Mutating a nanobody against a BrnT family toxin

The target, a BrnT family toxin from Acidobacteriota: MKFEWDATNVSHIARHKVTPDEAEQALRNDPFDLCYEMVGGEERWTSIGHADNLRVLLLVWTLRGEEVVRVVTARGASKTAGRVYLREKGFGL

The starting nanobody (VHH): EVQLVESGGGLVQAGGSLRLSCAASGRTSSIISTGWFRQAPGKERTFVARILSSNGGTYYADSVKGRFTISRDNAKNTVYLQMNSLKPEDTAIYYCAALVRRRGGGYSEYWGQGTQVTVSS

The two are predicted to dock like this:
Amino acid sequence: MKFEWDATNVSHIARHKVTPDEAEQALRNDPFDLCYEMVGGEERWTSIGHADNLRVLLLVWTLRGEEVVRVVTARGASKTAGRVYLREKGFGL
Amino acid sequence: EVQLVESGGGLVQAGGSLRLSCAASGRTSSIISTGWFRQAPGKERTFVARILSSNGGTYYADSVKGRFTISRDNAKNTVYLQMNSLKPEDTAIYYCAALVRRRGGGYSEYWGQGTQVTVSS
């Protein structure tokens, strides 16, 4: 999986204390797809996934070209959504 | 790894209806979402509708809300676009697109070859 990172999206997710590594891990760890929106000609996907340390993230992302992922925003999932997610993934929390 | 074939296009008078089909083959269990886009001659391809595999959620462009309905038949691996109250402005080539989760965690988008819809005034 290839990612597009620049100063804009790195700084945007940093406002929610999310690193590029965490965002990439969450999208690699077979996330759940929650919703979709077309914004100004750009397809945006909302997914919930976990970093390797089991931090649960809500991510908004888009495709650039056919296969490059750009994370538009990312933040920690709510306590309730995080618990539901981990249960559905088979983690005993 | 996924192939998409559109069908159901044709010529129809304004106010009429058509139903488009997008039949998927190959690794269809990897499809996360299927959608419809359209392109009129000399114009950019624009979003029409999309349905998610995870929860069946549907999404529409404002120009088609209330007239078009996207639906899915999982047994046939087919997504439909029911187009009602058609207008000449709906004339376009309609493309099916599928977002696929690749083995190993990547994403790819696959496109059909398109089906022509022509709405006469």

The site lay mostly on the toxin's strands, including Phe32 to Tyr36, Glu43, Trp45 and Trp61, with a helix and loops at its margins. The binder met it with all three CDRs and part of its framework. Numbering is sequential along each chain. All structures and outcomes here were predicted by computer, not measured. Each variant was compared with its parent, the best design up to then.

L52I with R102I was predicted to impair binding severely. In the binder, CDR2 Leu52 had rested against target Cys35 and Trp45, and CDR3 Arg102 had formed a salt bridge with target Glu67. The variant could not be placed reliably, leaving open whether the altered branching or the lost charge was responsible.

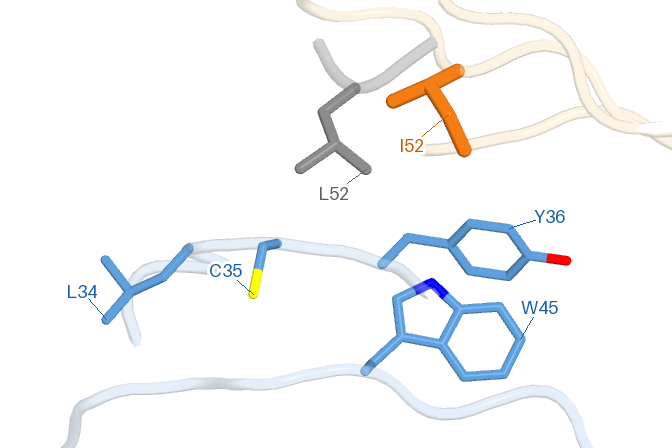
L52I near target Cys35 and Trp45, with the old side chain gray, the new one orange and target residues blue. Dashes in these pictures mark polar contacts in a single prediction; the description keeps to bonds found in a majority of the models.

L52N with Y107R ranked far worse and gave no dependable pose. Binder Leu52 and CDR3 Tyr107, which had lain against target Met1 and Trp61, both gave way to more polar residues. Either could have spoiled a hydrophobic contact.

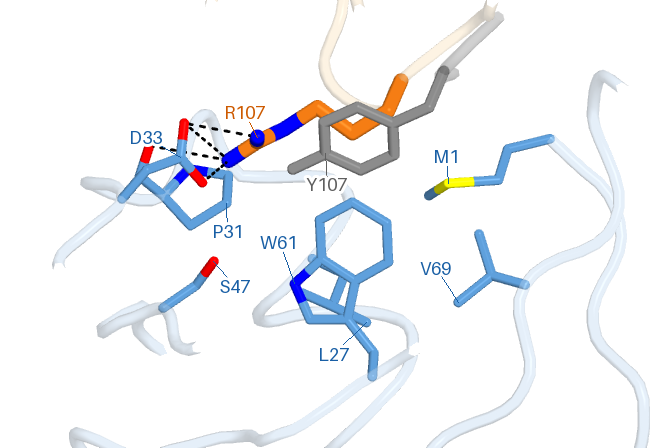
Y107R with target Met1, Trp61 and their neighbors.

Combining I32H and Y59F sharply decreased predicted affinity. CDR1 Ile32 had touched target Asp33, and CDR2 Tyr59 had covered target Cys35 and Tyr36. Without a trustworthy complex, the new imidazole and the missing hydroxyl could not be judged separately.

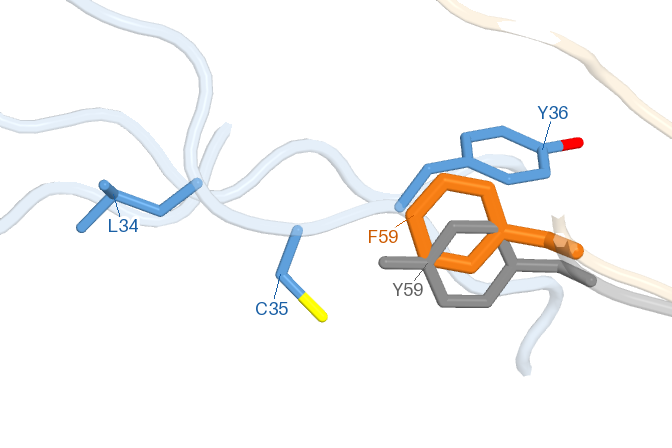
Y59F beside target Leu34, Cys35 and Tyr36.

I32T with S108A was predicted to improve binding and became the parent. Binder Thr32 only grazed target Asp33, while CDR3 Ala108 kept serine's faint contact with target Glu66 but not Glu67. Binder Ser33 and Leu52 also eased away from target Trp45. These thinner contacts did not explain the gain.

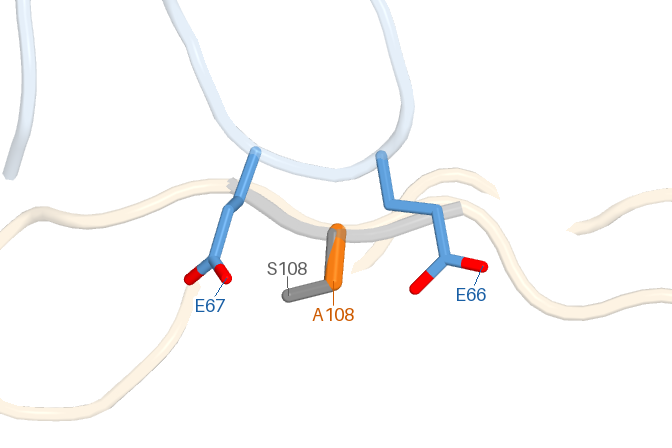
S108A near target Glu66 and Glu67.

S54R with R101F was far inferior by the score, and its placement was uncertain. CDR2 Ser54 had nestled against target Phe32 and Asp33, hydrogen bonding to the latter's backbone, while CDR3 Arg101 had bonded to the backbone of target Leu27 and Arg28. Arginine may have crowded the first site, and phenylalanine had no donor for the second.

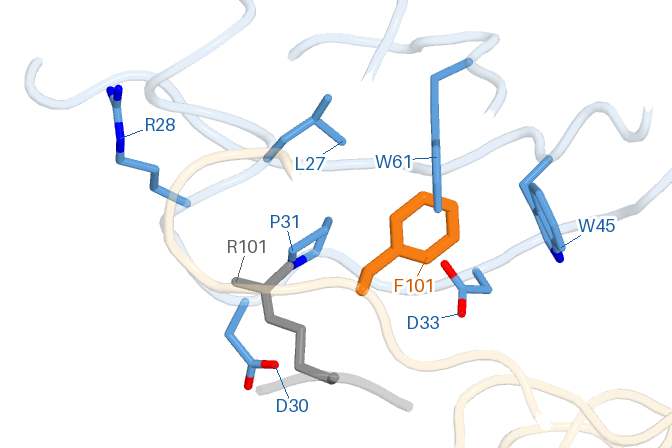
R101F laid onto the parent's pose, near target Leu27, Arg28 and Pro31.

Y107D alone was predicted to diminish binding greatly, leaving no credible pose. The binder's tyrosine had leaned on target Trp61, and a short, charged aspartate was probably a poor replacement against that indole.

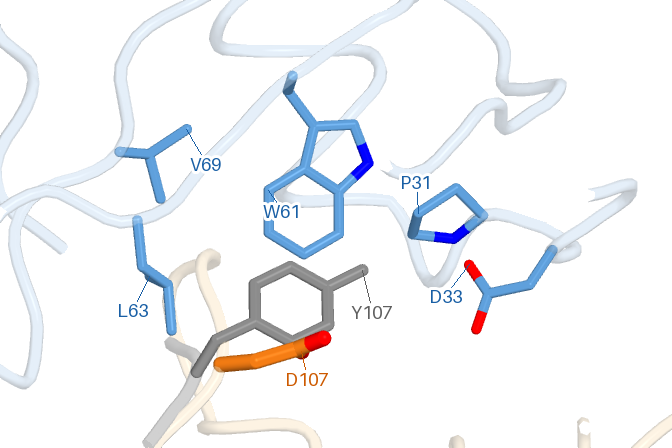
Y107D superimposed on the parent's pose, with target Trp61, Leu63 and Val69.

With R101I, predicted affinity fell steeply and the binder had no convincing position. Isoleucine could not reproduce arginine's hydrogen bonds to the backbone of target Leu27 and Arg28. This single mutation suggested that the helix end needed a long donor.

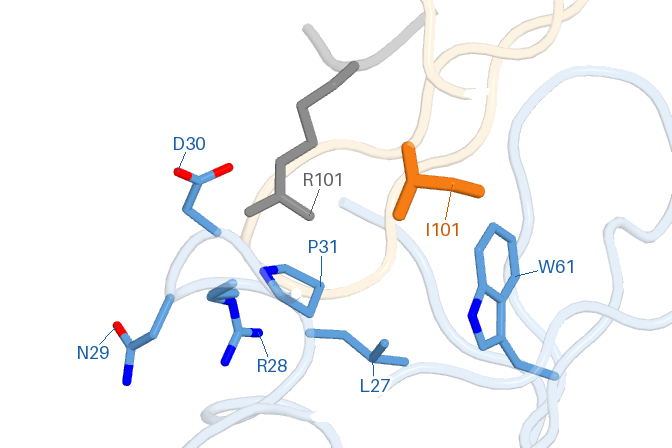
R101I laid onto the parent's pose, beside target Leu27 through Pro31.

S33P, in CDR1, ranked far worse and could not be docked with confidence. The serine had only brushed target Trp45, so that contact explained little. Proline removes a backbone NH and restricts torsion, and may have distorted the loop.

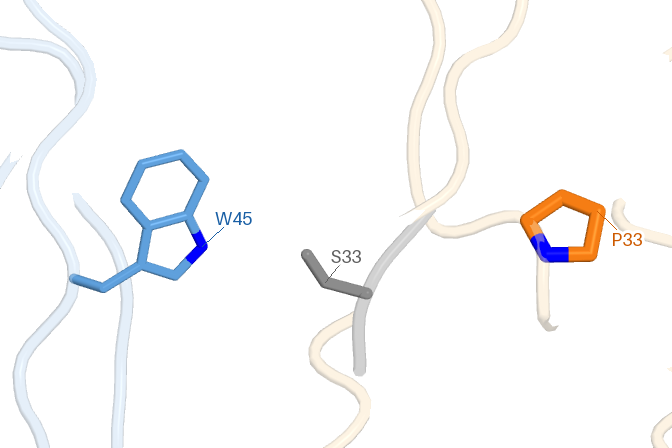
S33P superimposed on the parent's pose, near target Trp45.

S54I with R101K was predicted to impair binding strongly. Binder Ile54 lost lasting contact with the target, and Lys101 traded arginine's bonds for a salt bridge to target Asp30 and a bond to the Pro31 backbone. Binder Tyr107 gained contacts, but Leu52 left target Cys35 and Asn55 lost its bond to the target Leu34 backbone. The new interactions apparently could not offset a loosened CDR2.

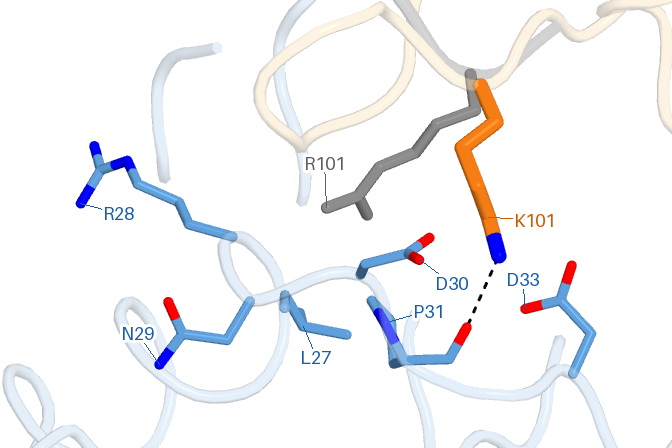
R101K with target Leu27, Arg28, Asp30 and Pro31.

S54I with G106M ranked worse. Binder Ile54 touched target Phe32 but lacked serine's bond to the Asp33 backbone, and binder Tyr59 left target Cys35. Those losses seemed to outweigh closer contact between CDR3 Met106 and target Met1, along with new links from binder Arg101 and Tyr107 to target Asp30 and Asp33, respectively.

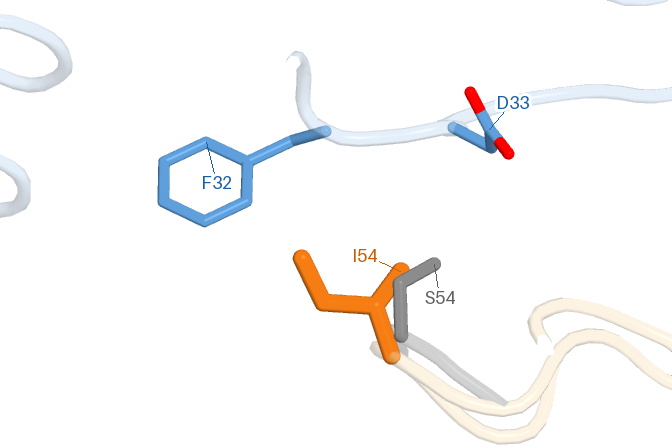
S54I beside target Phe32 and Asp33.

E109T was predicted to boost binding and was carried forward. The CDR3 glutamate had sat close to target Glu43, whereas threonine merely skimmed target Leu63 and Glu66. With so little new contact, the benefit most likely came from relieving repulsion between two carboxylates.

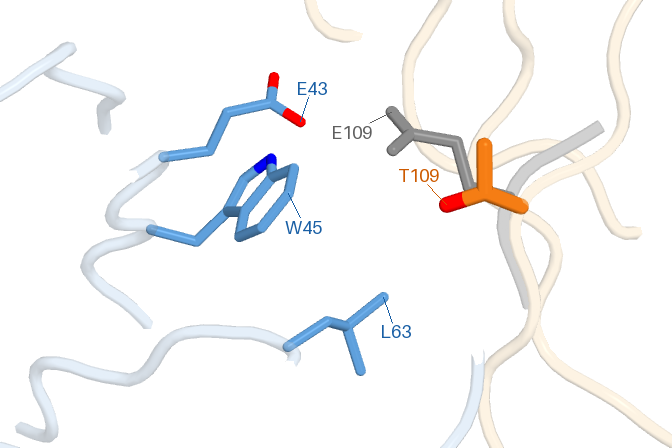
E109T near target Glu43, Trp45 and Leu63.

R102K left predicted affinity essentially unchanged and was not retained. Lysine preserved the salt bridge to target Glu67, so either cation appeared to serve.

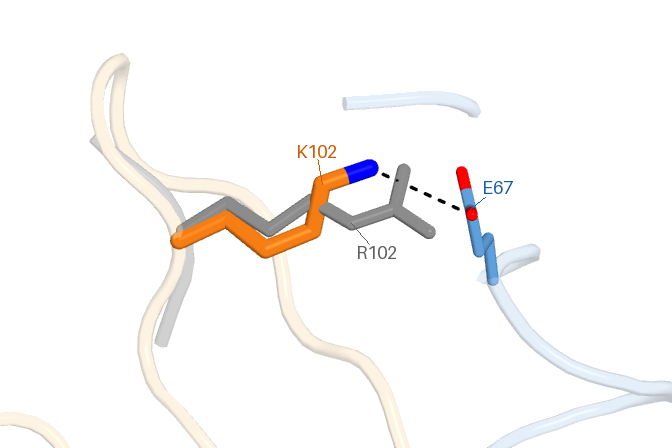
R102K with target Glu67.

L52S was far inferior by the score. The binder's serine gave up leucine's contact with target Cys35 for a hydrogen bond to target Asp33, while binder Ser54 lost its hold on target Phe32 and Asp33. Leucine probably braced CDR2 against the strand, which also fitted the poor showing of the isoleucine and asparagine variants.

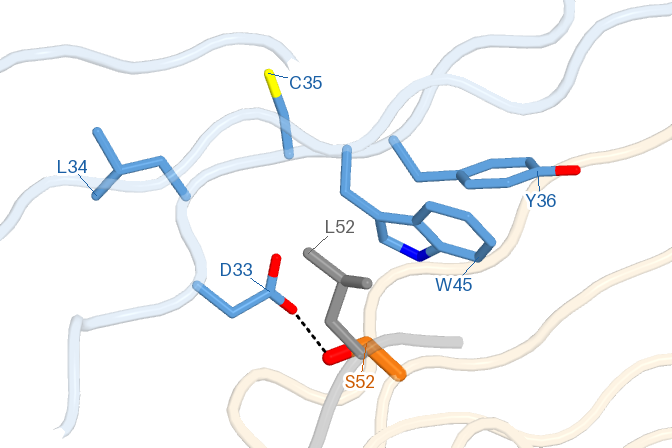
L52S beside target Asp33, Cys35 and Trp45.

Y107L with T109K increased predicted affinity, making this the new parent. Binder Leu107 kept tyrosine's contacts with target Met1 and Trp61, though not Leu63, so an aromatic ring seemed unnecessary. Binder Lys109 formed a salt bridge with target Glu43 and lay along target Glu66, their backbones hydrogen bonded. Meanwhile binder Arg101 shifted from target Arg28 toward Pro31, and binder Arg102 lost its salt bridge. Charge complementarity at Glu43 was a plausible reason for the gain, although neither mutation was tested alone.

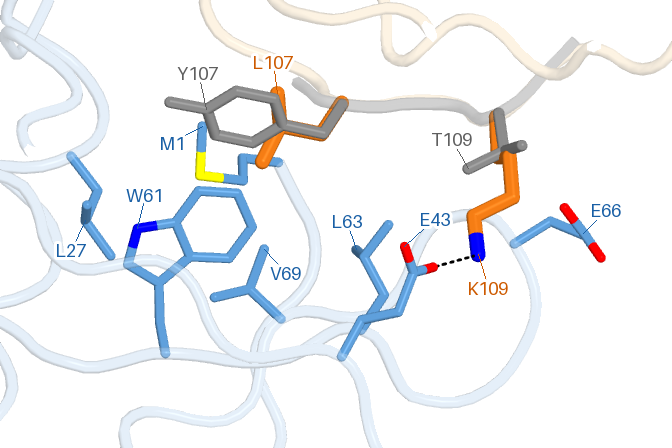
Y107L and T109K with target Met1, Glu43, Trp61 and Glu66.

N55V, in CDR2, was predicted to diminish binding. Valine could not make asparagine's hydrogen bond to the target Leu34 backbone and hardly reached the strand. Binder Ser54 lost packing and Lys109 its backbone bond, which new contacts from binder Thr32 and Leu52 apparently failed to repay.

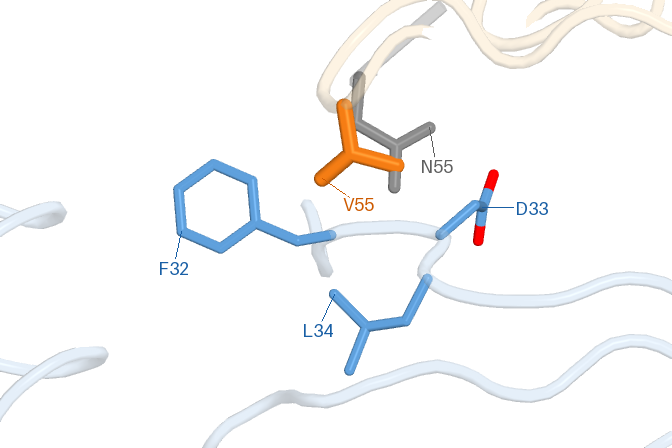
N55V near target Phe32, Asp33 and Leu34.

N55S ranked far worse. Serine was polar but presumably too short to bond to target Leu34, and binder Ser54 again lost packing against target Phe32 and Asp33. Both substitutions pointed to the asparagine amide as an anchor for the loop.

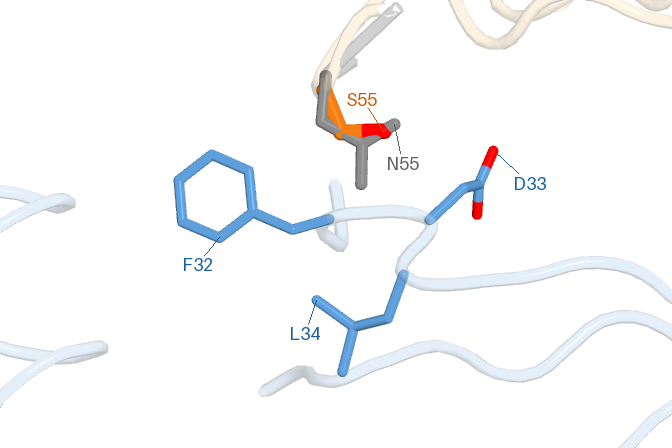
N55S beside target Phe32, Asp33 and Leu34.

G105Y made no appreciable difference to predicted binding, and the parent stood. The CDR3 glycine had been at the fringe of target Met1, and the tyrosine found no consistent partner.

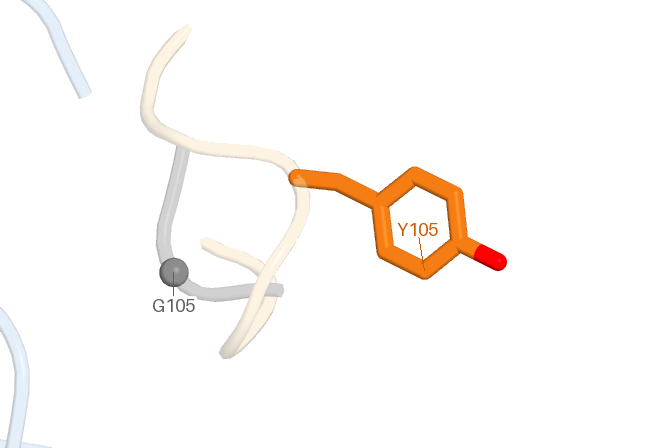
G105Y, with the parent laid onto the variant's pose and no target residue close enough to draw.

S54G with K109R ranked about level with the parent and was not adopted. Binder Gly54 lost serine's contacts, while Arg109 formed salt bridges with both target Glu43 and Glu66, touched Leu63 and bonded to the Gly65 backbone. A loss and a gain may have cancelled, or both mutations may have mattered little.

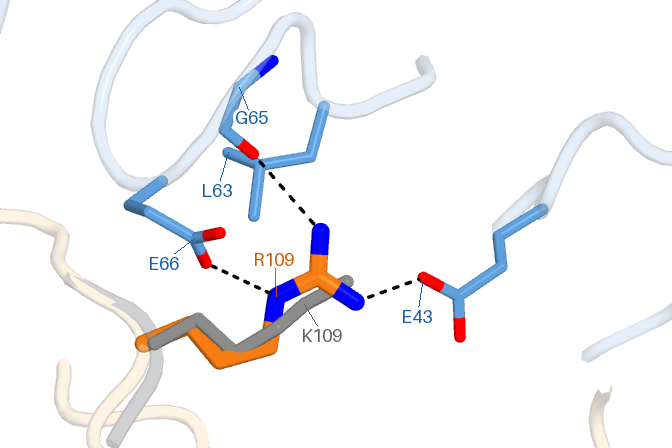
K109R with target Glu43, Leu63, Gly65 and Glu66.

The best design was therefore the Y107L and T109K variant, which differed from the start by I32T, Y107L, S108A and E109K. It ranked far better than the starting nanobody, and its interface was modelled with confidence.

Its sequence: EVQLVESGGGLVQAGGSLRLSCAASGRTSSITSTGWFRQAPGKERTFVARILSSNGGTYYADSVKGRFTISRDNAKNTVYLQMNSLKPEDTAIYYCAALVRRRGGGLAKYWGQGTQVTVSS

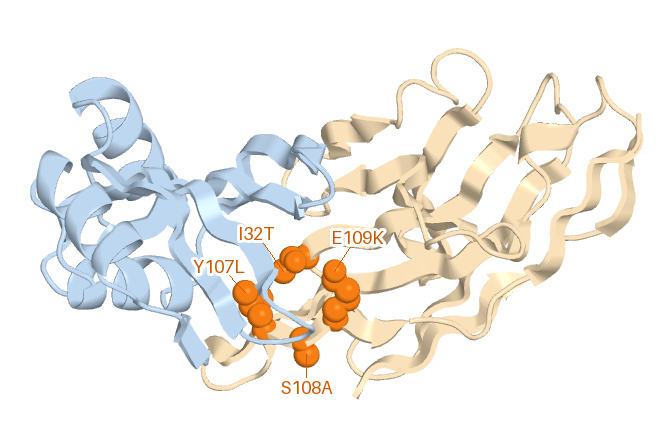
The final complex, with the target pale blue, the binder pale orange and side chains that differ from the start as orange spheres.

Overall, the predictions favored a CDR2 fitted closely to the target strand from Phe32 to Tyr36: binder Leu52 against Cys35, Asn55 bonding to the Leu34 backbone, and a small residue at 54, where serine bonded to the Asp33 backbone. Binder Phe47, Arg50 and Tyr59 surrounded target Tyr36, with Arg50 also pairing with target Glu43, though none was mutated alone. In CDR3 they favored Arg101 reaching the target Leu27 backbone, a hydrophobic residue at 107 against target Met1 and Trp61 alongside binder Leu99, and lysine or possibly arginine at 109 facing target Glu43 and Glu66. Binder positions 102 and 105 looked more forgiving. The predictions argued against an acid at binder position 109, charge at 107, proline at 33, bulk at 54, and replacing Leu52, Asn55 or Arg101.